# Shaping a minibinder against an Ignavibacteria VCBS repeat protein

A tyrosine on one strand of the target offers a binder both a flat aromatic ring and a hydroxyl for hydrogen bonding. Near it lie more aromatic residues, an exposed strand backbone and a helix dotted with acidic side chains. The target is a VCBS repeat-containing protein from an Ignavibacteria bacterium, possibly just one domain of it, and the binder was a helical, 70-residue miniprotein. All structures and outcomes here were computed, and none was measured.

Target sequence: MKTLLLLFVALLGGYAFAQDSTFAVEDFNIKIQDAKLLAGDLDNKTVFERQFQDPYAYTLDIDGDGASELLINDDTQTDGQDYYTLYVYNTVGSFYLIDSIYSGLKEPYSFFSDEINNVVLVTGSPDFDSLNVAGQDDVFSPLVCWSFVDSSLNIVNDQLYNVFLQENEANMDYMDSFFKGKGKNCESSRLLKAVIASAYANYIYADEYALADKLLEEYYLCGDLKQFKEQISKLL

Starting binder: MIRFLVLFFRNTNPEAYKILSELEELVENGASREELERFVEEHEEDMEEWFRKYGMPGFLHRIQKFVRRR

A model of the two together, with the target as the first chain:
């Protein structure tokens, strides 16, 4: 029953699982219990195990070959703040970690991109995390986009466009709403440094250099604008 | 996160756009956690199907976590 469902789901672009779950992916039976991943062969002999803190598992065919990989977002909390790492496992023939990517404050996700005709994995850029205000619920990071080619994850920001513009539309809507409530001045714009820096970076990744500069001038209204731009440039 | 999803589906799936926009409006209007949980439960199967179709298998979980933490 679950094996047939999992095969059907692989043709529909992936499947996500409950925190404690048992499921099959390609050549392996996976069990996640109490944040521990166990991978067994089809005779249920354990061939891999790893302890996580707060894993979220999903399967997705990330290279388009018809065989799904196993992906895990692990949420490691420090002082009440969530920090994410993306793990990608091979599931055909042998079970092993292909790569892990520290995402920082931004939770990783995926989407199918028509621009590269492939799945894109998205992470944050942790070097930007310190611009976020401590204790705020909303966290911001520019996007780092990855594609799985030849058994390796590669950054593909320079091959994408739409995701950066869509993220920035959301970022600008957030900033506009913030200013509507707080007024638009240096003090309020200083509380928005993370989202402003993220939107600047996203425009740079989209090759929209004039839009990046215009956004910075429009939204960051403090006199240290030049120093802030230099700070952002060093994080890129 | 919800705003990004609304914008992603705006030109790709009118039903997803409508439902996710309604969720966003409920959040903005201060709907209770219980109201948000009911709304997400009502649309859970459709959301999972939409997200799976577009290579986004984790987004239903992210929405459920967002609502649970309200």
């Amino acid at each position: 029953m679950k094996t047939l469902l999992l095969l059907f789901v692989a043709l529909l672009g992936g499947y996500a699982f409950a925190q404690d779950s048992t499921f099959a992916v390609e050549d392996f039976n996976i069990k996640i219990q109490d944040a521990k991943l166990l991978a067994g062969d089809l005779d249920n002999k354990t061939v891999f195990e790893r302890q996580f803190q707060d894993p979220y598992a999903y399967t997705l065919d990330i290279d388009g070959d018809g065989a799904s990989e196993l992906l895990i977002n692990d949420d490691t909390q420090t002082d009440g703040q969530d920090y994410y790492t993306l793990y990608v496992y091979n599931t055909v023939g042998s079970f092993y970690l292909i790569d892990s990517i520290y995402s920082g404050l931004k939770e990783p996700y995926s989407f199918f991109s028509d621009e590269i005709n492939n799945v894109v994995l998205v992470t944050g850029s942790p070097d930007f995390d310190s611009l976020n205000v401590a204790g705020q619920d909303d966290v911001f990071s520019p996007l780092v986009c990855w594609s799985f080619v030849d058994s390796s994850l590669n950054i593909v920001n320079d091959q994408l466009y739409n995701v950066f513009l869509q993220e920035n539309e959301a970022n600008m809507d957030y900033m506009d709403s913030f200013f509507k409530g707080k007024g638009k001045n240096c003090e309020s714009s200083r509380l928005l440094k993370a989202v402003i820096a993220s939107a600047y970076a996203n425009y740079i990744y989209a090759d929209e250099y004039a839009l990046a500069d215009k956004l910075l001038e429009e939204y960051y209204l403090c006199g240290d604008l030049k120093q802030f731009k230099e700070q952002i440039s060093k994080l890129l | 996160m919800i705003r990004f999803l609304v914008l992603f589906f705006r030109n790709t799936n009118p039903e997803a756009y409508k439902i996710l926009s309604e969720l966003e409006e409920l959040v903005e209007n201060g709907a209770s956690r219980e109201e948000l949980e009911r709304f997400v439960e009502e649309h859970e199967e459709d959301m999972e199907e939409w997200f799976r179709k577009y290579g986004m298998p984790g987004f239903l979980h992210r929405i459920q976590k967002f609502v649970r933490r309200r």

A script chose the substitutions. Each design was built from, and compared with, the best one so far, called the working design.

## 1. Arg3→Tyr + Arg10→Tyr + His61→Val

On the binder's first helix, Arg3 rested against target Ala170 and formed a salt bridge with Asp173, while Arg10 paired with target Glu169. His61, on the fourth helix, lay against target Tyr56.

This design came out far behind in the prediction. Tyr3 still touched Ala170 and Asp173, and Val61 still met Tyr56, but Tyr10 found no steady partner. Both arginine salt bridges were gone, as was one between binder Lys65 and target Glu107. Removing positive charge opposite an acidic helix probably hurt, though no single substitution can be blamed.

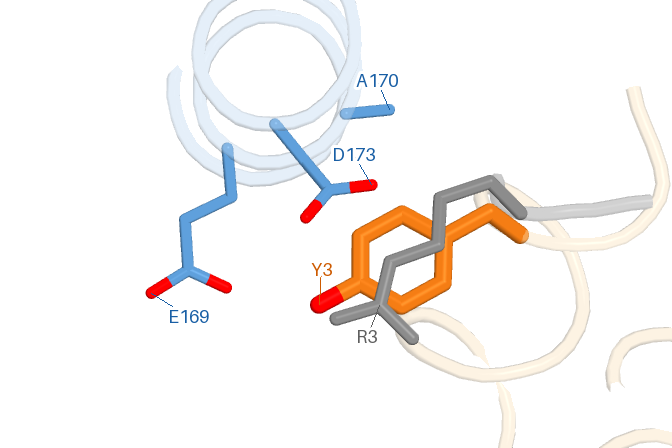
Arg3→Tyr beside target Glu169, Ala170 and Asp173, with the old side chain in gray, the new one in orange and target residues in blue. Here and below, any dashes link polar atoms that lie close in one sampled model; the text goes by what most predictions agree on, which may be fewer bonds.

## 2. Met56→Ser

Binder Met56, in the loop before the fourth helix, leaned on target Phe111.

Predicted binding was reduced. Serine hydrogen-bonded to the backbone of target Ser110 but gave up the side-chain contact with Phe111. Binder Gly55 also lost its backbone hydrogen bond to Phe111, and binder Phe4 lost touch with target Val163. Methionine's long, nonpolar side chain likely both covered the ring and steadied the loop.

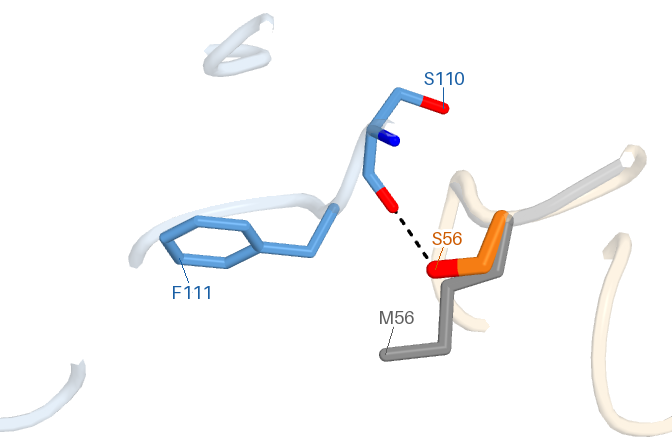
Met56→Ser with target Ser110 and Phe111.

## 3. Phe59→Leu

Phe59, on the binder's fourth helix, sat against the ring of target Tyr109.

The leucine version was a poorer predicted binder. Leu59 only grazed Tyr109, which suggests that hydrophobicity was not enough and that the reach and flat face of a ring mattered.

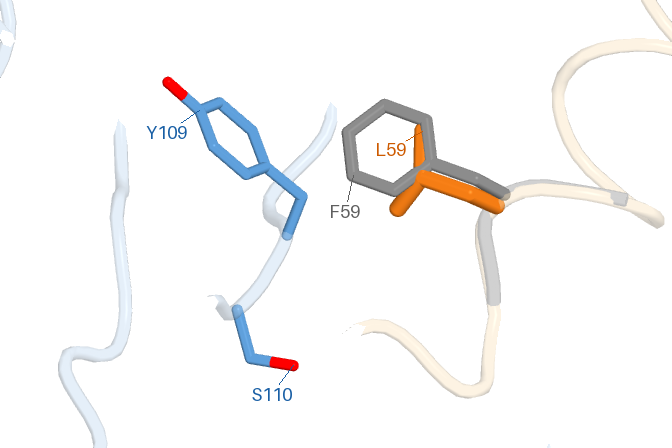
Phe59→Leu near target Tyr109 and Ser110.

## 4. Phe4→Asp

From the binder's first helix, Phe4 contacted target Tyr109, Val163, Gln166 and Glu167.

The design was predicted to bind far more weakly. It had no reliable placement on the target, so its contacts could not be read. Plausibly, aspartate was too short to cover Tyr109 and brought a negative charge too close to Glu167.

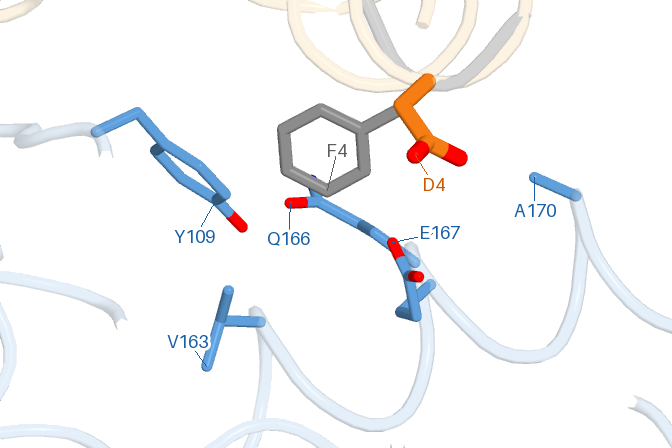
Phe4→Asp, laid onto the earlier design's pose, with target Tyr109, Val163, Gln166, Glu167 and Ala170.

## 5. Leu7→Phe + Gly55→Asp + Arg62→Phe

Leu7, on the binder's first helix, touched target Glu169 and Ala170. In the loop, Gly55 hydrogen-bonded through its backbone to target Ser110 and Phe111. On the fourth helix, Arg62 formed a salt bridge with target Glu107.

Predicted binding was essentially unchanged, and the starting sequence remained the working design. Phe7 added contact with Asp173. Asp55 reached target Leu60, Phe112 and Val119 but lost the bond to Phe111, and Phe62 traded the salt bridge for packing against Glu107 and Tyr109. Gains and losses may have cancelled.

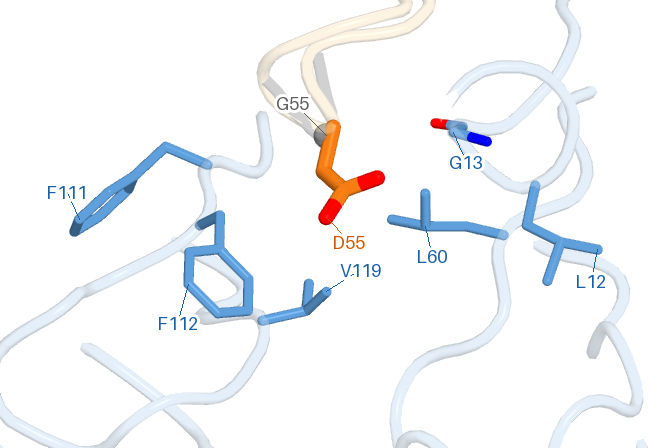
Gly55→Asp among target Leu60, Phe111, Phe112 and Val119.

## 6. Leu7→Val

Here binder Leu7, which faced Glu169 and Ala170 on the target's helix, was changed alone.

The variant came out ahead in the prediction and became the working design. Val7 settled against Gln166 and Glu169, and binder Arg3 gained a salt bridge with Glu169. The shorter side chain may have let the two helices sit together more comfortably, although phenylalanine's presence in design 5 argues against a strict size limit.

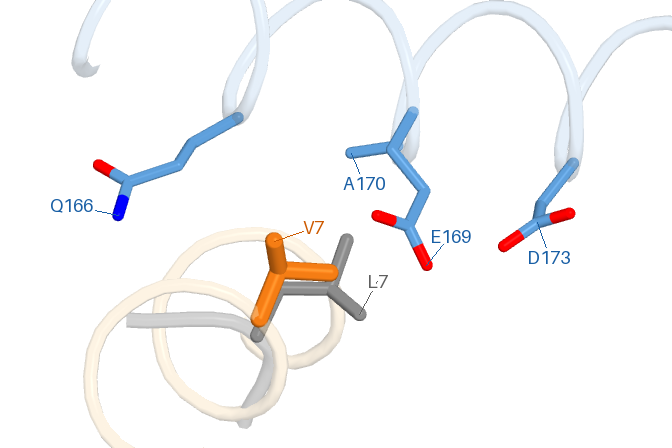
Leu7→Val facing target Gln166, Glu169, Ala170 and Asp173.

## 7. Leu20→Phe

Leu20 belonged to the binder's second helix and had no steady contact with the target.

This design was predicted to bind more weakly. Phe20 did not reach the target either, yet binder Arg52 and Pro57 lost their contacts with target Gly14, while binder Arg69 gained a salt bridge with Asp75. The larger ring may have shifted the binder's own helices, but the contacts do not establish a cause.

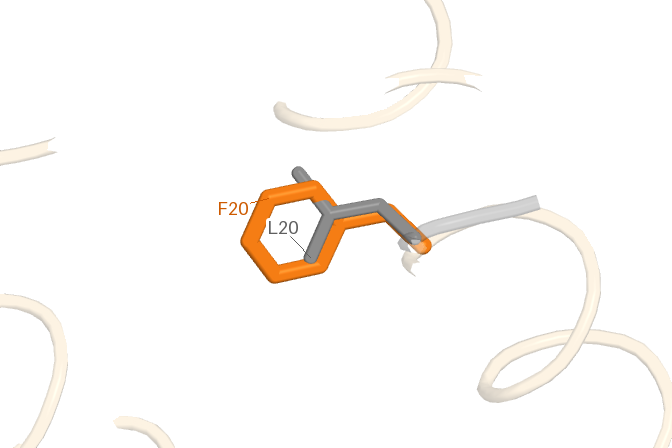
Leu20→Phe, with no target residue close enough to be drawn.

## 8. Phe4→Gln + Gly58→Pro + Arg62→Met

Binder Phe4 lay between target Tyr109 and the acidic helix. Gly58, near the start of the binder's fourth helix, only brushed target Ala16 and Tyr56, and binder Arg62 paired with Glu107.

Predicted binding improved, and all three substitutions were carried forward. Gln4 lay against Tyr109 and hydrogen-bonded to it, Pro58 contacted target Tyr58 and Tyr109, and Met62 stayed against Glu107 without a salt bridge.

Unlike the aspartate of design 4, glutamine is uncharged and has a longer reach. Proline is often comfortable in a helix's first turn, and its ring packs well against aromatics. Either could have helped, but the credit belongs to the set.

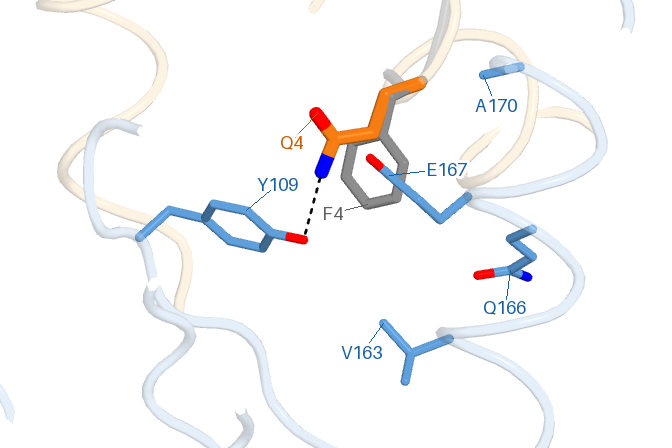
Phe4→Gln with target Tyr109, Val163, Gln166, Glu167 and Ala170.

## 9. Gly55→Ala

Binder Gly55 held the loop to target Ser110 and Phe111 through backbone hydrogen bonds.

Alanine made a better predicted binder, which became the working design. Ala55 preserved those bonds and added contact with target Phe112. Its methyl group probably filled a little nonpolar space without disturbing the backbone pairing.

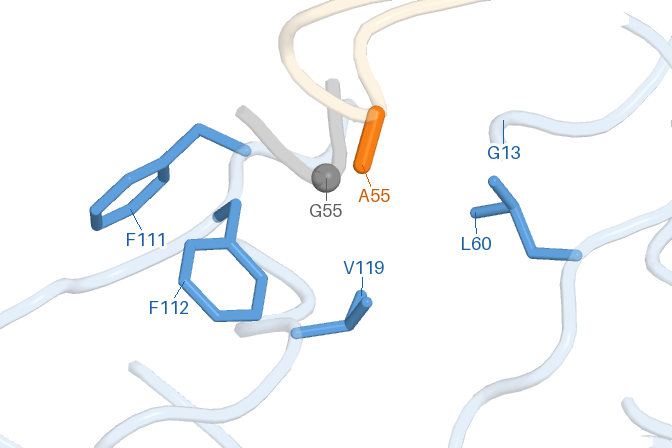
Gly55→Ala among target Gly13, Leu60, Phe111, Phe112 and Val119.

## 10. Phe59→His

In the working design, binder Phe59 still rested on target Tyr109.

The prediction hardly moved, so phenylalanine stayed. His59 kept the Tyr109 contact, while nearby binder residues traded interactions: Gln4 lost its hydrogen bond to Tyr109, and Met62 gained contact with that ring. Taken with design 3, this suggests that a flat ring mattered more than hydrophobicity at position 59.

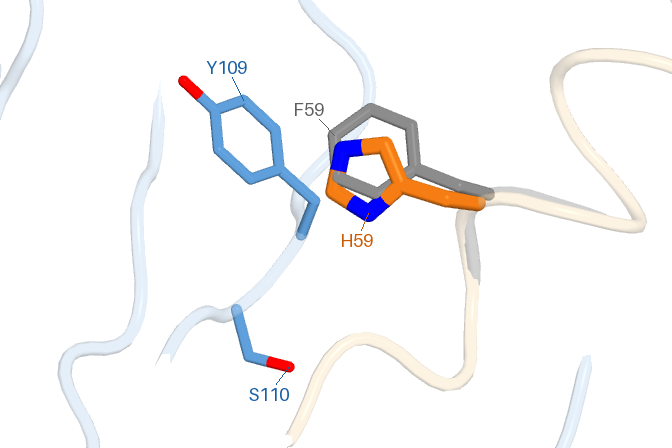
Phe59→His near target Tyr109 and Ser110.

## 11. Ile2→Leu + Thr12→Arg + Glu15→Leu

These binder residues sat in the first helix, the following loop and the second helix, respectively. None touched the target steadily.

Predicted binding stayed about level, and the substitutions were not kept. Arg12 just skimmed target Gln166, and neither leucine found a partner, so the interface seemingly had little to gain or lose.

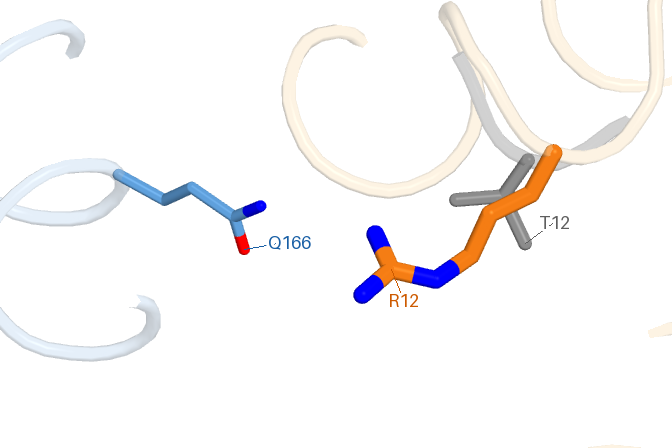
Thr12→Arg near target Gln166.

## 12. Pro57→Tyr + Pro58→Met + Arg69→Tyr

At the start of the binder's fourth helix, Pro57 touched target Tyr58 and Leu60 and made a backbone hydrogen bond to Tyr56. Pro58 met target Tyr58 and Tyr109. At the helix's far end, Arg69 formed a salt bridge with target Asp82.

The result was a much poorer predicted binder. Tyr57 kept the packing, but its backbone bonded to Ser110 instead. Met58 spread across target Tyr56, Tyr58, Asn73, Glu107 and Tyr109, while Tyr69 had no lasting contact. Broader contact at position 58 apparently could not offset the loss of the rigid prolines, the salt bridge, or both.

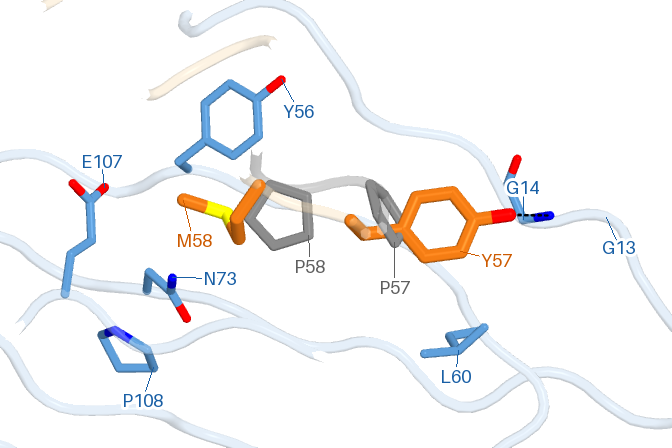
Pro57→Tyr + Pro58→Met with target Tyr56, Leu60, Asn73, Glu107 and Pro108.

## 13. Ala55→Ile

Binder Ala55 touched target Phe112, with its backbone bonded to Ser110 and Phe111.

Predicted binding was sharply reduced, and no trustworthy arrangement of the complex emerged. Isoleucine branches right beside the backbone, so it may have crowded the loop where it pairs with the target's strand.

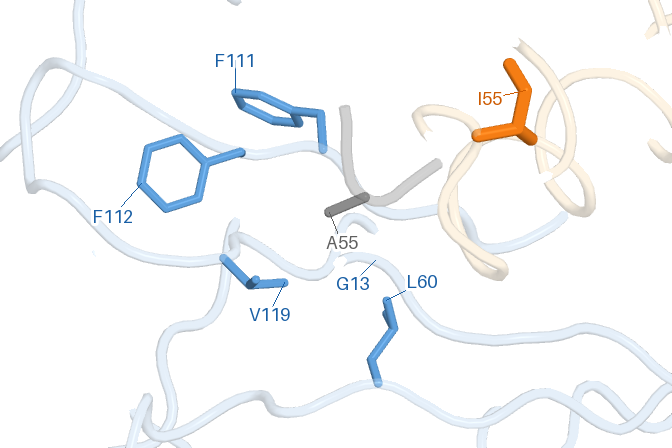
Ala55→Ile, laid onto the earlier design's pose, with target Gly13, Leu60, Phe111, Phe112 and Val119.

## 14. Val7→Gln + Arg10→Tyr + Ala55→Tyr

Binder Val7 contacted target Gln166 and Glu169, Arg10 paired with Glu169, and Ala55 sat against the strand carrying Phe112.

This combination fell behind in the prediction. Gln7 made only glancing contact, and Tyr10 again lost the salt bridge. Tyr55 kept the backbone bonds and reached target Gly13, Leu60, Phe112 and Val119, though neighboring binder Tyr54 lost its backbone bond to Phe112.

Since a tyrosine could be accommodated at position 55, isoleucine's problem was probably shape more than size. Which substitution caused this design's decline is unresolved.

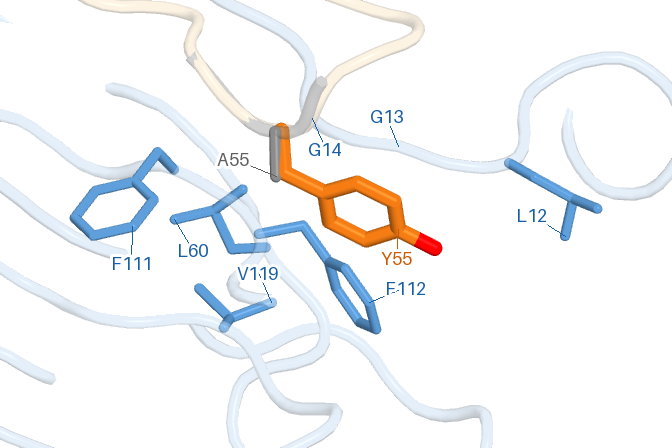
Ala55→Tyr among target Gly13, Leu60, Phe111, Phe112 and Val119.

## 15. Lys18→Arg

Lys18, on the binder's second helix, made no steady target contact.

Predicted binding was about the same, and lysine was retained. Arg18 also stayed clear of the target, so swapping one positive side chain for another likely made little difference.

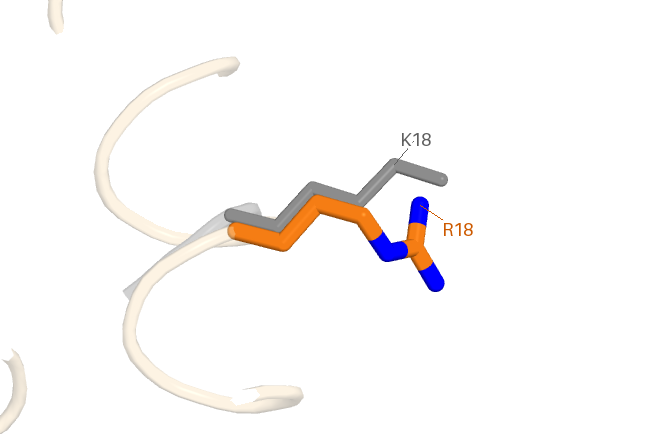
Lys18→Arg, with no target residue near enough to be drawn.

## What this target wants from a binder

The best overall was design 9, carrying Phe4→Gln + Leu7→Val + Gly55→Ala + Gly58→Pro + Arg62→Met. It came out far ahead of the start in the prediction, with a confidently modelled interface.

Final binder: MIRQLVVFFRNTNPEAYKILSELEELVENGASREELERFVEEHEEDMEEWFRKYAMPPFLHMIQKFVRRR

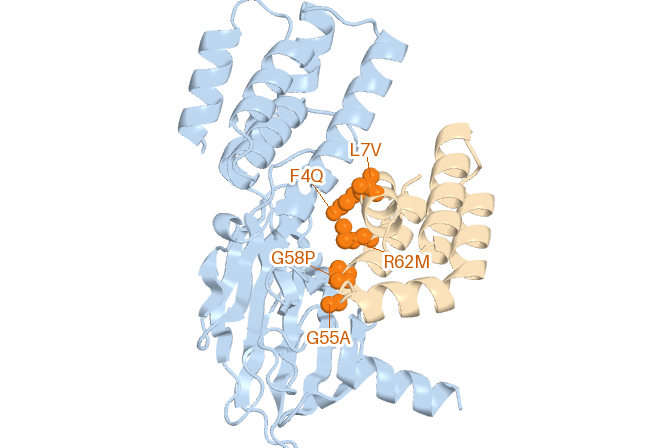
The final complex, with the target in pale blue, the binder in pale orange and side chains that differ from the start as orange spheres.

Around target Tyr109, the predictions favor a flat ring at binder position 59, either phenylalanine or histidine. They also favor Gln4, Pro58 and Met62, though only as a set. Along the target strand from Ser110 to Phe112, they favor backbone pairing through binder residues 54 and 55, with alanine at 55 and a long nonpolar side chain at 56 to cover Phe111.

Against the target's acidic helix, the predictions favor a compact valine at binder position 7. The best design also kept Arg3, Arg10, Lys65 and Arg69 opposite target Asp173, Glu169, Glu107 and Asp82, respectively, and Pro57 against target Tyr58 and Leu60, although none of these was tested alone.

The predictions argue most strongly against aspartate at binder position 4 and isoleucine at 55, and also against serine at 56, leucine at 59 and phenylalanine at 20, away from the interface. Every design that swapped a salt-bridging arginine for tyrosine fell behind too, always with other substitutions alongside.